The target is a DUF1643 domain-containing protein from Bacteria.

Target sequence: MNQIIKGKVYSHELDGWLVSWESESEYRHWCHQTNENFVENLLVVMFNPGSLSGDGKNLRKDTTLRILREVCGPAGVNPFVVNLFDYASPSPDELFSNWEKRDGCGLIFSKLEMIKFSAFIMAYGDYENRGERDNEIKERIALIKSHLSEAREILLPKNSSGTPKHPMTWQRQKLKPTISKLLAEGIANC

Starting binder sequence: MTVKEAKERFQAAKKTYRDVFDDKDRLKADGSSSKEELKDVARRLYRATRELSIADFEYYAALSQ

Predicted complex (target, then binder):
């Protein structure tokens, strides 16, 4: 896969995450919580990065990342977060309104080819059935899965539509302990 | 750093990461691995992941110069 370099890519540690950005904070390619005592990295595939409260230099208010830390910690795994689309926005609706910006320089595919994972989860929510870009979203999901043939998907409770639940839904439906248990069991079986 | 140098660092970091990942799989499968061995490989995997991320960034930054 050819990579497209757009803007200045940089990485740094921010609020306990190692994070990769493009064009300051317009794109977030990945972020990775590292606890050096945990032996496994868990790939987490979400929809697109949320816009941060403030200037994009503070992850403490990112509710999604907090929820991931809360479920992954008890499971003894380090979440490595990637997205179907790298464009950071306050909501998927803003992503749809700015669809031409959905992709950054393509570093996610480079990462999936470089870094091996024993396990992954899909947590991108129910956006492929809204009548907006449905086929393009489904094509992106299939493309990402094609890079994960050596990793095992840990199956989590799904939306009634069959799509993966977003981490915010885990919190609203009080599923965090269940998710942690499934992650721990899935990692033990790798 | 030159593009050539950045590429070489990237390829070395990639190889190291893969070697440590394979070591982690071997140690987990062994069943007799000590807690200390698993903790050591976890730290090596952490360092290898960090180095690969830095080398990847520097390689693509060099290509964009």
């Amino acid at each position: 896969m050819n990579q497209i370099i757009k803007g200045k890519v940089y990485s740094h540690e921010l609020d306990g995450w190692l994070v990769s950005w493009e064009s300051e904070s317009e794109y977030r390619h990945w972020c990775h919580q590292t606890n050096e005592n945990f032996v496994e990295n868990l790939l987490v595939v979400m929809f697109n990065p949320g816009s941060l409260s403030g200037d994009g230099k503070n992850l403490r208010k990112d509710t999604t990342l907090r929820i991931l830390r809360e479920v992954c910690g008890p499971a003894g795994v380090n979440p490595f977060v990637v997205n179907l689309f790298d464009y950071a926005s306050p909501s998927p609706d803003e992503l749809f309104s700015n669809w031409e910006k959905r992709d950054g320089c393509g570093l996610i595919f480079s990462k999936l080819e470089m870094i091996k994972f024993s396990a992954f989860i899909m947590a991108y929510g129910d956006y492929e059935n809204r009548g907006e870009r449905d086929n393009e979203i489904k094509e992106r999901i299939a493309l990402i899965k094609s890079h994960l043939s050596e990793a095992r998907e840990i199956l989590l409770p799904k939306n009634s539509s069959g799509t993966p639940k977003h981490p915010m839904t885990w919190q609203r439906q009080k599923l965090k302990p269940t998710i942690s248990k499934l992650l721990a069991e899935g990692i033990a079986n790798c | 750093m030159t593009v050539k140098e950045a590429k070489e660092r990237f390829q070395a970091a990639k190889k190291t990461y893969r070697d440590v990942f394979d070591d982690k799989d071997r140690l987990k499968a062994d069943g007799s691995s000590s807690k200390e061995e698993l903790k050591d490989v976890a730290r090596r995997l952490y360092r290898a992941t960090r180095e690969l991320s830095i080398a990847d960034f520097e390689y693509y930054a060099a290509l964009s110069q």

Every structure here is a computed model, and every shift in binding is a prediction, not a measurement.

## Trial 1: positions 22, 24 and 60

Q: In the first mutant, D22→M and K24→R fall on the binder's first helix and Y60→F near the end of its second. Does the trio help?

A: No, this mutant is predicted to impair binding, and the baseline stays. In the baseline, binder D22 forms a salt bridge with target K116, while binder K24 pairs with target E40 and H-bonds to target S118. Y60 has no steady partner. The model finds no trustworthy placement for the mutant, so its new contacts can't be read. One plausible factor is that methionine has no charge to offer K116, though the three mutations can't be separated.

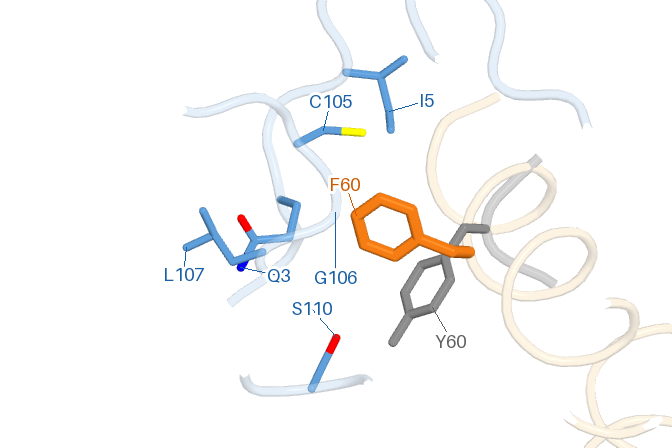
Y60→F, with the old side chain in gray, the new one in orange and target residues in blue, including I5, L107 and S110. These views use one predicted model apiece and draw its polar contacts as dashes; the text counts only contacts that most of the models share.

## Trial 2: positions 28 and 64

Q: K28→F replaces a lysine on the first helix with a large aromatic, and S64→Q changes a residue at the binder's far end. What happens to binding?

A: Predicted binding is reduced, so the baseline is kept. Binder K28 starts out in a salt bridge with target E40, whereas S64 touches nothing steadily. Phenylalanine can't answer E40's negative charge, which may be part of the problem. The mutant's own pose is too uncertain to show what F28 does instead.

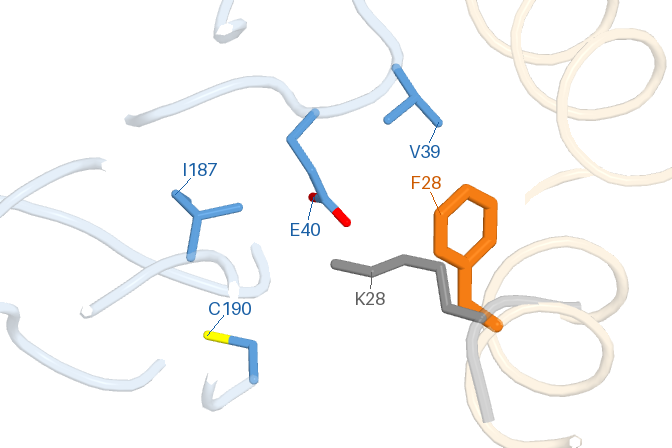
K28→F beside target residues V39, E40, I187 and C190.

## Trial 3: positions 28 and 45

Q: Here K28→E reverses the charge at position 28, and L45→K puts a lysine on the second helix. Can the interface absorb both?

A: The model says it can't: this is a large predicted loss, and the baseline doesn't change. Binder K28 had been paired with target E40, and L45 only grazed target V39 and N41. A glutamate at 28 would set negative against negative, a likely contributor. Still, L45→K came along too, and no reliable pose exists to divide the blame.

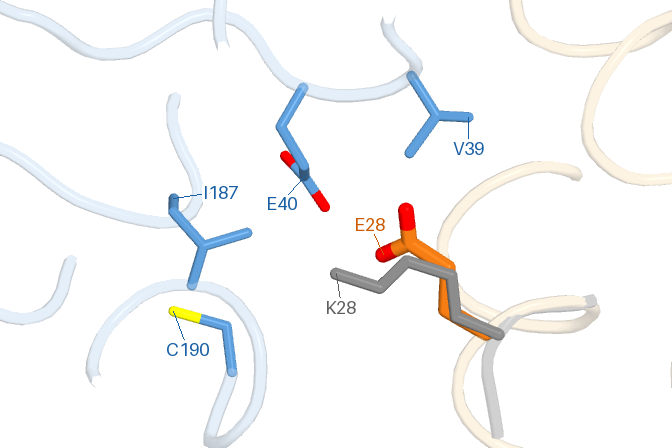
K28→E, laid onto the earlier design's pose, near target residues V39, E40, I187 and C190.

## Trial 4: positions 39, 42 and 50

Q: Three second-helix residues change together: K39→L, A42→Q and R50→I. Is this mutant a better partner?

A: It is less likely to bind, by the model, and is not carried forward. Before the change, binder A42 rests against target V39. K39 lies loosely near target E36 and N37, and R50 near E13 and L18. Two of the mutations remove positive charge close to acidic target residues, which may hurt. With no dependable pose for the mutant, that remains a guess.

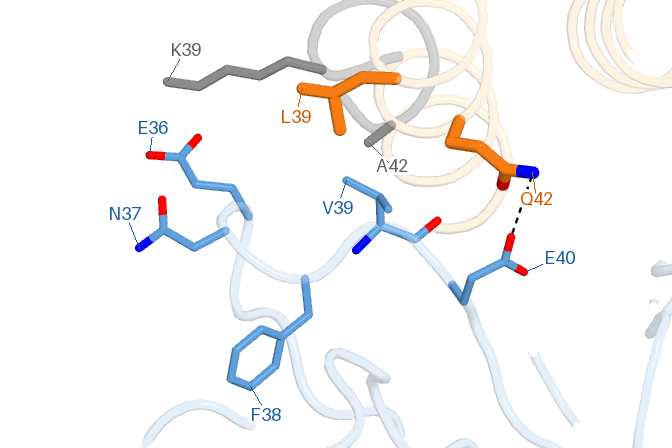
K39→L and A42→Q near target residues E36, N37, V39 and E40.

## Trial 5: positions 18 and 60

Q: R18→F swaps a charged first-helix residue for an aromatic, while Y60→R does the reverse on the second helix. Where does that leave the design?

A: Predicted binding is essentially unchanged, and the baseline stays. Binder R18 loses its H-bond to the backbone of target E113, and F18 leans on target K116 instead. R60 gains what Y60 lacked: contact with target V9 and L107, and an H-bond to S110. New contacts at one position may be offsetting a loss at the other, but the pair doesn't reveal each one's share.

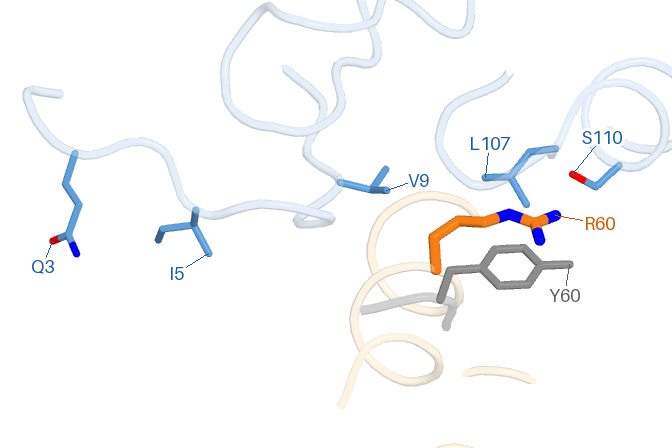
Y60→R among target residues V9, L107 and S110.

## Trial 6: positions 21, 53 and 61

Q: This mutant adds polar groups in three places: F21→Y on the first helix, then S53→H and A61→N on the second. Do they find partners?

A: They do, and the mutant brings a large predicted gain, becoming the new baseline. Binder Y21 still covers target K116 and now H-bonds to S118. H53 keeps S53's contact with target W30, adds L18 and H-bonds to S20. N61, where alanine had no steady contact, touches V9 and H-bonds to its backbone. Each new side chain can both fill space and H-bond, a likely reason for the gain, though the three shares are unknown. Some contacts of binder R18 and K24 disappear along the way.

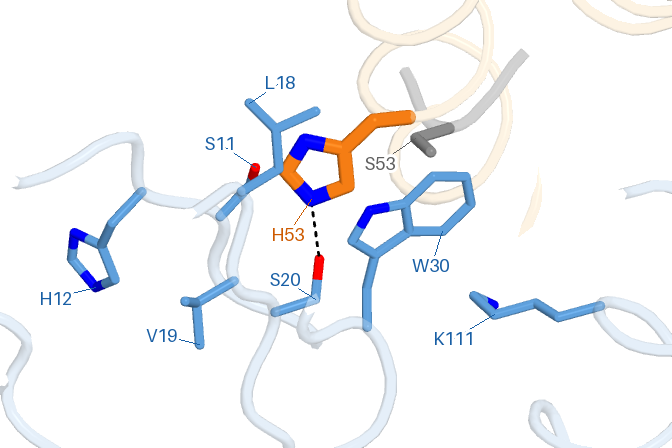
S53→H beside target residues L18, S20 and W30.

## Trial 7: positions 45 and 57

Q: Both mutations enlarge or decorate greasy second-helix residues: L45→F and F57→Y. Is there more to gain?

A: Not noticeably; the mutant is predicted to bind about as well as before, and the baseline holds. Binder F45 keeps L45's contact with target V39 and reaches N41. Y57 stays against target V9 and S11 and adds Y10. The added hydroxyl at 57 finds no H-bond, which fits the flat result.

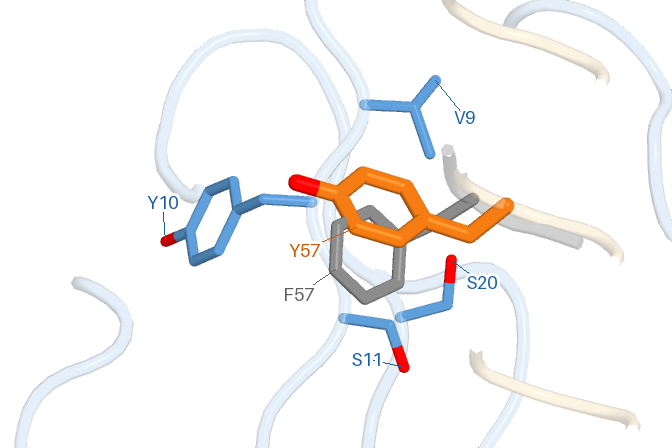
F57→Y near target residues V9, Y10, S11 and S20.

## Trial 8: positions 46 and 56

Q: Y46→N trims a large second-helix side chain, and D56→Y builds one a few turns further along. How do they balance?

A: Evenly, it seems: the model sees no real change in binding, so the baseline remains. Binder Y46 had H-bonded to target E13 and covered T34 and E36; N46 keeps only T34. Meanwhile D56 gives up its salt bridge with target K111, and Y56 H-bonds to S110 while still touching M114. A smaller residue at 46 and a larger one at 56 could cancel out, but that is inference.

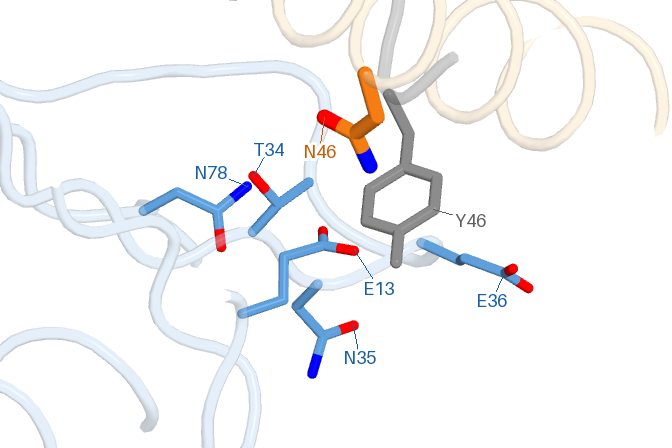
Y46→N near target residues E13, T34 and E36.

## Trial 9: positions 10 and 56

Q: D56→Y returns, this time with F10→Y on the first helix. Does the new company matter?

A: This pairing is predicted to improve binding, and it becomes the baseline. Both tyrosines lie against target M114, as the residues they replace did. The salt bridge between binder D56 and target K111 is gone, yet the prediction still rises. A broad aromatic ring may suit the greasy methionine better than a small acid does. Since D56→Y was neutral alongside Y46→N, neither mutation here can claim the gain alone.

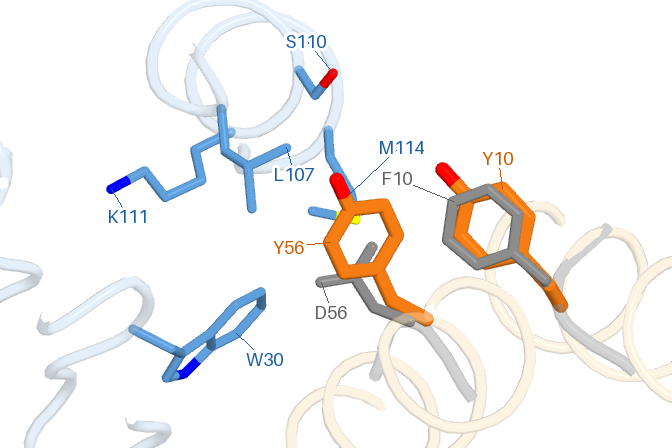
F10→Y and D56→Y around target residues W30, K111 and M114.

## Trial 10: positions 28, 53 and 57

Q: K28→M removes a charge from the first helix, while H53→S and F57→Q alter the second. Can the design do without the originals?

A: Hardly, according to the model, which predicts a large loss; the baseline stays. Binder M28 still touches target E40 but has no charge to pair with it. S53 keeps target W30 and H-bonds to K111, but loses L18, V19 and the H-bond to S20. Q57 holds V9 and H-bonds to S20, giving up H29 and W30. Lost charge pairing and lost greasy cover are both reasonable suspects, and the mutant can't rank them.

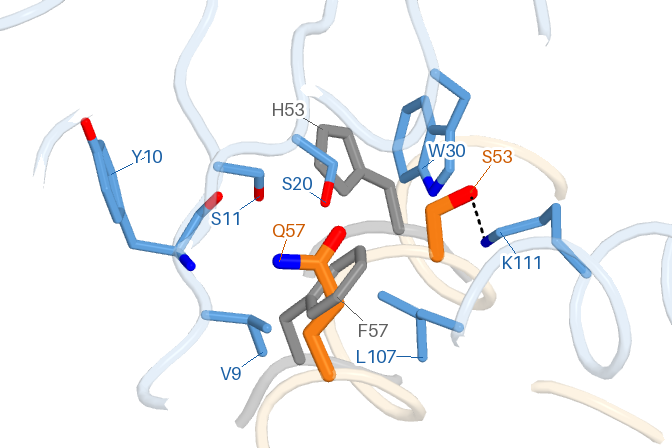
H53→S and F57→Q among target residues V9, S20, W30 and K111.

## Trial 11: positions 42 and 53

Q: On the second helix, A42→E introduces an acid and H53→L a purely greasy side chain. Is either welcome?

A: Together they are predicted to destabilize the complex badly, and the baseline is retained. Binder E42 touches target V39 but ends up near E40, another negative charge, which probably doesn't help. L53 keeps W30 but loses the H-bond to S20, turning to F80 and I115 instead. The whole binder also shifts in the model, and Y21 loses its H-bond to target S118, so the damage can't be pinned on one residue.

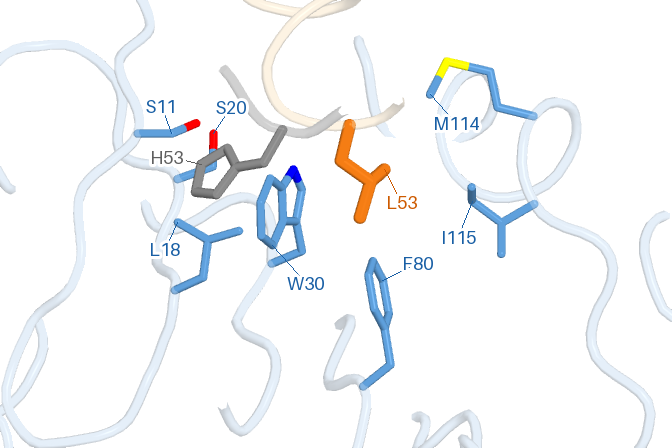
H53→L near target residues L18, S20, W30, F80 and I115.

## Trial 12: positions 38 and 49

Q: Two glutamines go into the second helix, L38→Q near its start and T49→Q near its middle. Does extra polarity pay off?

A: Predicted binding stays level, and so does the baseline. Binder L38 barely met target V39, and Q38 meets nothing steadily. T49 had rested on target T34; Q49 H-bonds to N41 and touches F80. Elsewhere, binder L52 loses target W30. The contacts don't clearly explain why this nets out to nothing.

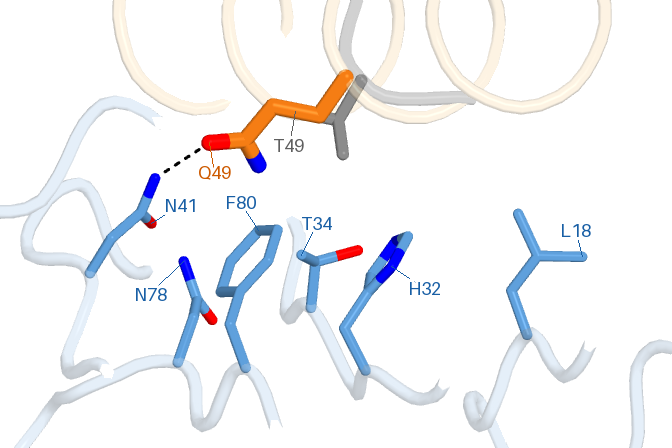
T49→Q near target residues T34, N41 and F80.

## Trial 13: positions 43 and 54

Q: R43→M drops a charge on the second helix, and I54→V shaves a little bulk from it. Does the model notice?

A: Barely, if at all: the mutant is about as likely to bind as the baseline, which is kept. Binder M43 sits against target E36, which R43 only skimmed. V54 still touches target I5 but no longer I4, as might be expected of a shorter side chain. Small changes in contact go with a flat prediction.

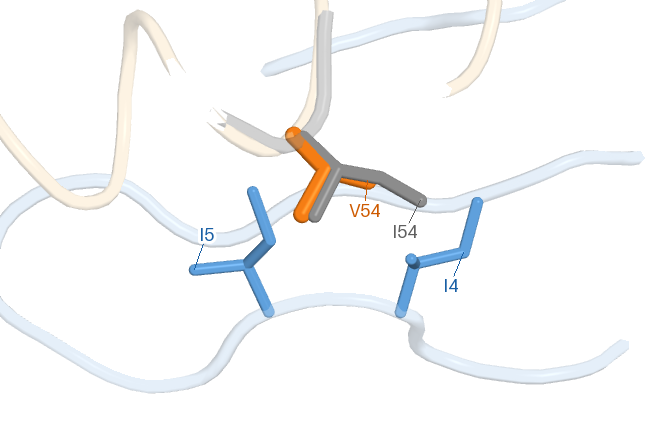
I54→V beside target residues I4 and I5.

## Trial 14: positions 57 and 60

Q: F57→I exchanges an aromatic for a compact greasy residue, and Y60→E puts an acid near the end of the second helix. What is the verdict?

A: The mutant is predicted to stabilize the complex and becomes the new baseline. Binder I57 stays on target V9 and S20 and picks up I5, leaving H29 and W30. E60 lets go of target V9, E22 and L107 and settles against H29. Binder Y56 now reaches H29 as well, with an H-bond. A greasy isoleucine suits neighbors like I5 and V9, a likely help, but the effect of E60 isn't isolated.

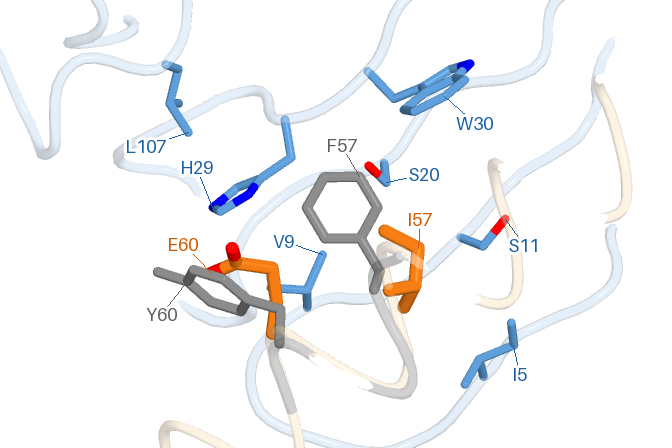
F57→I and Y60→E near target residues I5, V9, S20, H29 and L107.

## Trial 15: positions 18 and 61

Q: R18→Q shortens and neutralizes a first-helix residue, and N61→T replaces the asparagine near the binder's end. Are these close enough substitutes?

A: The model thinks not, predicting a large loss, so the baseline is unchanged. Binder R18 had H-bonded to the backbone of target E113; Q18 has no steady contact. N61 had touched target G7 and V9 and H-bonded to the backbone of K8 and V9, and T61 keeps none of it. Losing N61's polar contacts may weigh more, since R18→F was tolerated earlier in other company. That is suggestive, not proof.

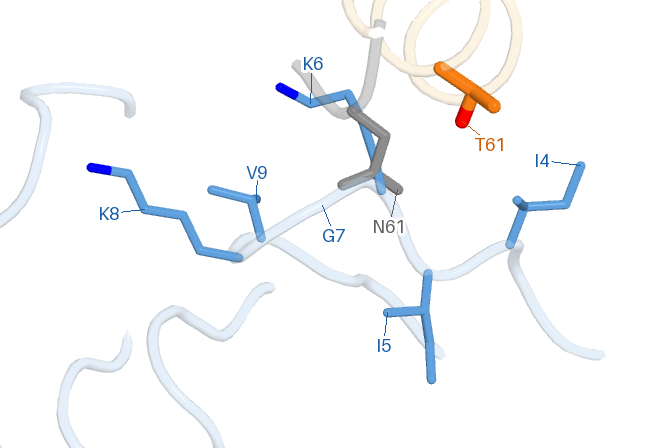
N61→T near target residues G7, K8 and V9.

## Trial 16: positions 17 and 50

Q: Two phenylalanines arrive: Y17→F on the first helix and R50→F on the second. Can aromatic bulk stand in for polar groups?

A: Apparently not here, as the mutant is predicted to impair binding and the baseline stays. Binder F17 still covers target I115 and K116 but, without a hydroxyl, loses the H-bonds to N41 and to the backbone of K116. F50 keeps L18 and forfeits the salt bridge with E13. Both swaps save greasy contact and shed polar pairing, the likeliest explanation.

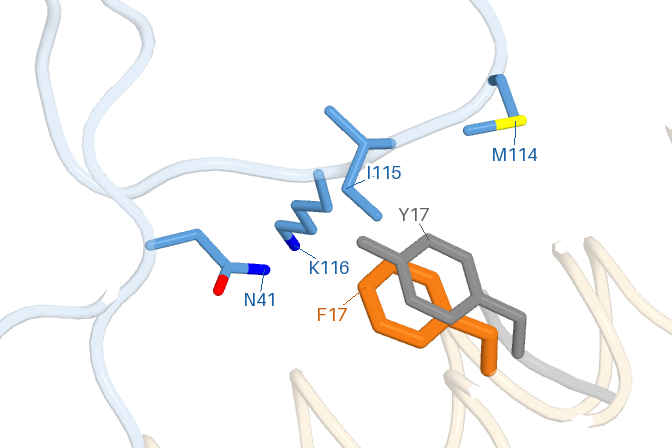
Y17→F near target residues N41, I115 and K116.

## The final design

The best design is the mutant from trial 14, carrying F10→Y, F21→Y, S53→H, D56→Y, F57→I, Y60→E and A61→N. Its predicted binding is far better than the start's.

Final binder sequence: MTVKEAKERYQAAKKTYRDVYDDKDRLKADGSSSKEELKDVARRLYRATRELHIAYIEYENALSQ

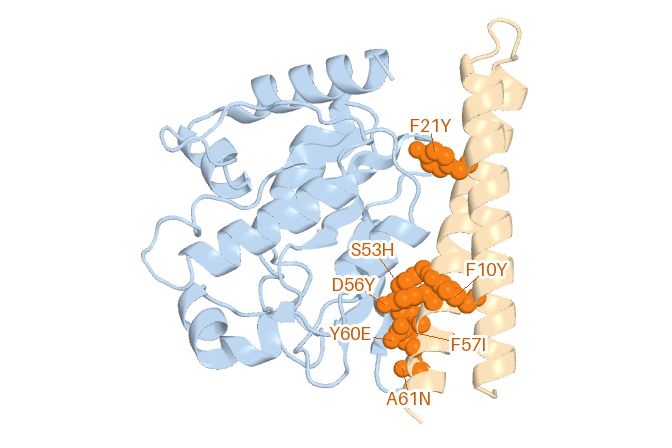
The whole final complex, with the target in pale blue, the binder in pale orange and the side chains that differ from the start as orange spheres.

## What this target wants from a binder

On the first helix, the predictions favor tyrosines at 10, 17 and 21, whose rings cover target M114, I115, K116 and F117; at 17 and 21 they also H-bond. Position 28 should stay lysine, facing target E40: phenylalanine, glutamate and methionine there all came in losing mutants, though never alone. D22 opposite target K116 deserves similar caution.

On the second helix, histidine is favored at 53, by target L18 and W30; serine and leucine both appeared in large predicted losses. Tyrosine at 56 looks useful beside M114, if not in every combination. At 57 a greasy side chain is preferred: isoleucine came with a gain, tyrosine was neutral and glutamine came with a loss. Asparagine at 61 suits the backbone of K8 and V9, and arginine at 50 suits E13. Position 60 is less clear, as arginine was neutral and glutamate came with a gain.

What to avoid, above all, is negative charge near E40, and trading a paired polar group for plain bulk. Most mutations were tested in company, so these are leanings, not rules.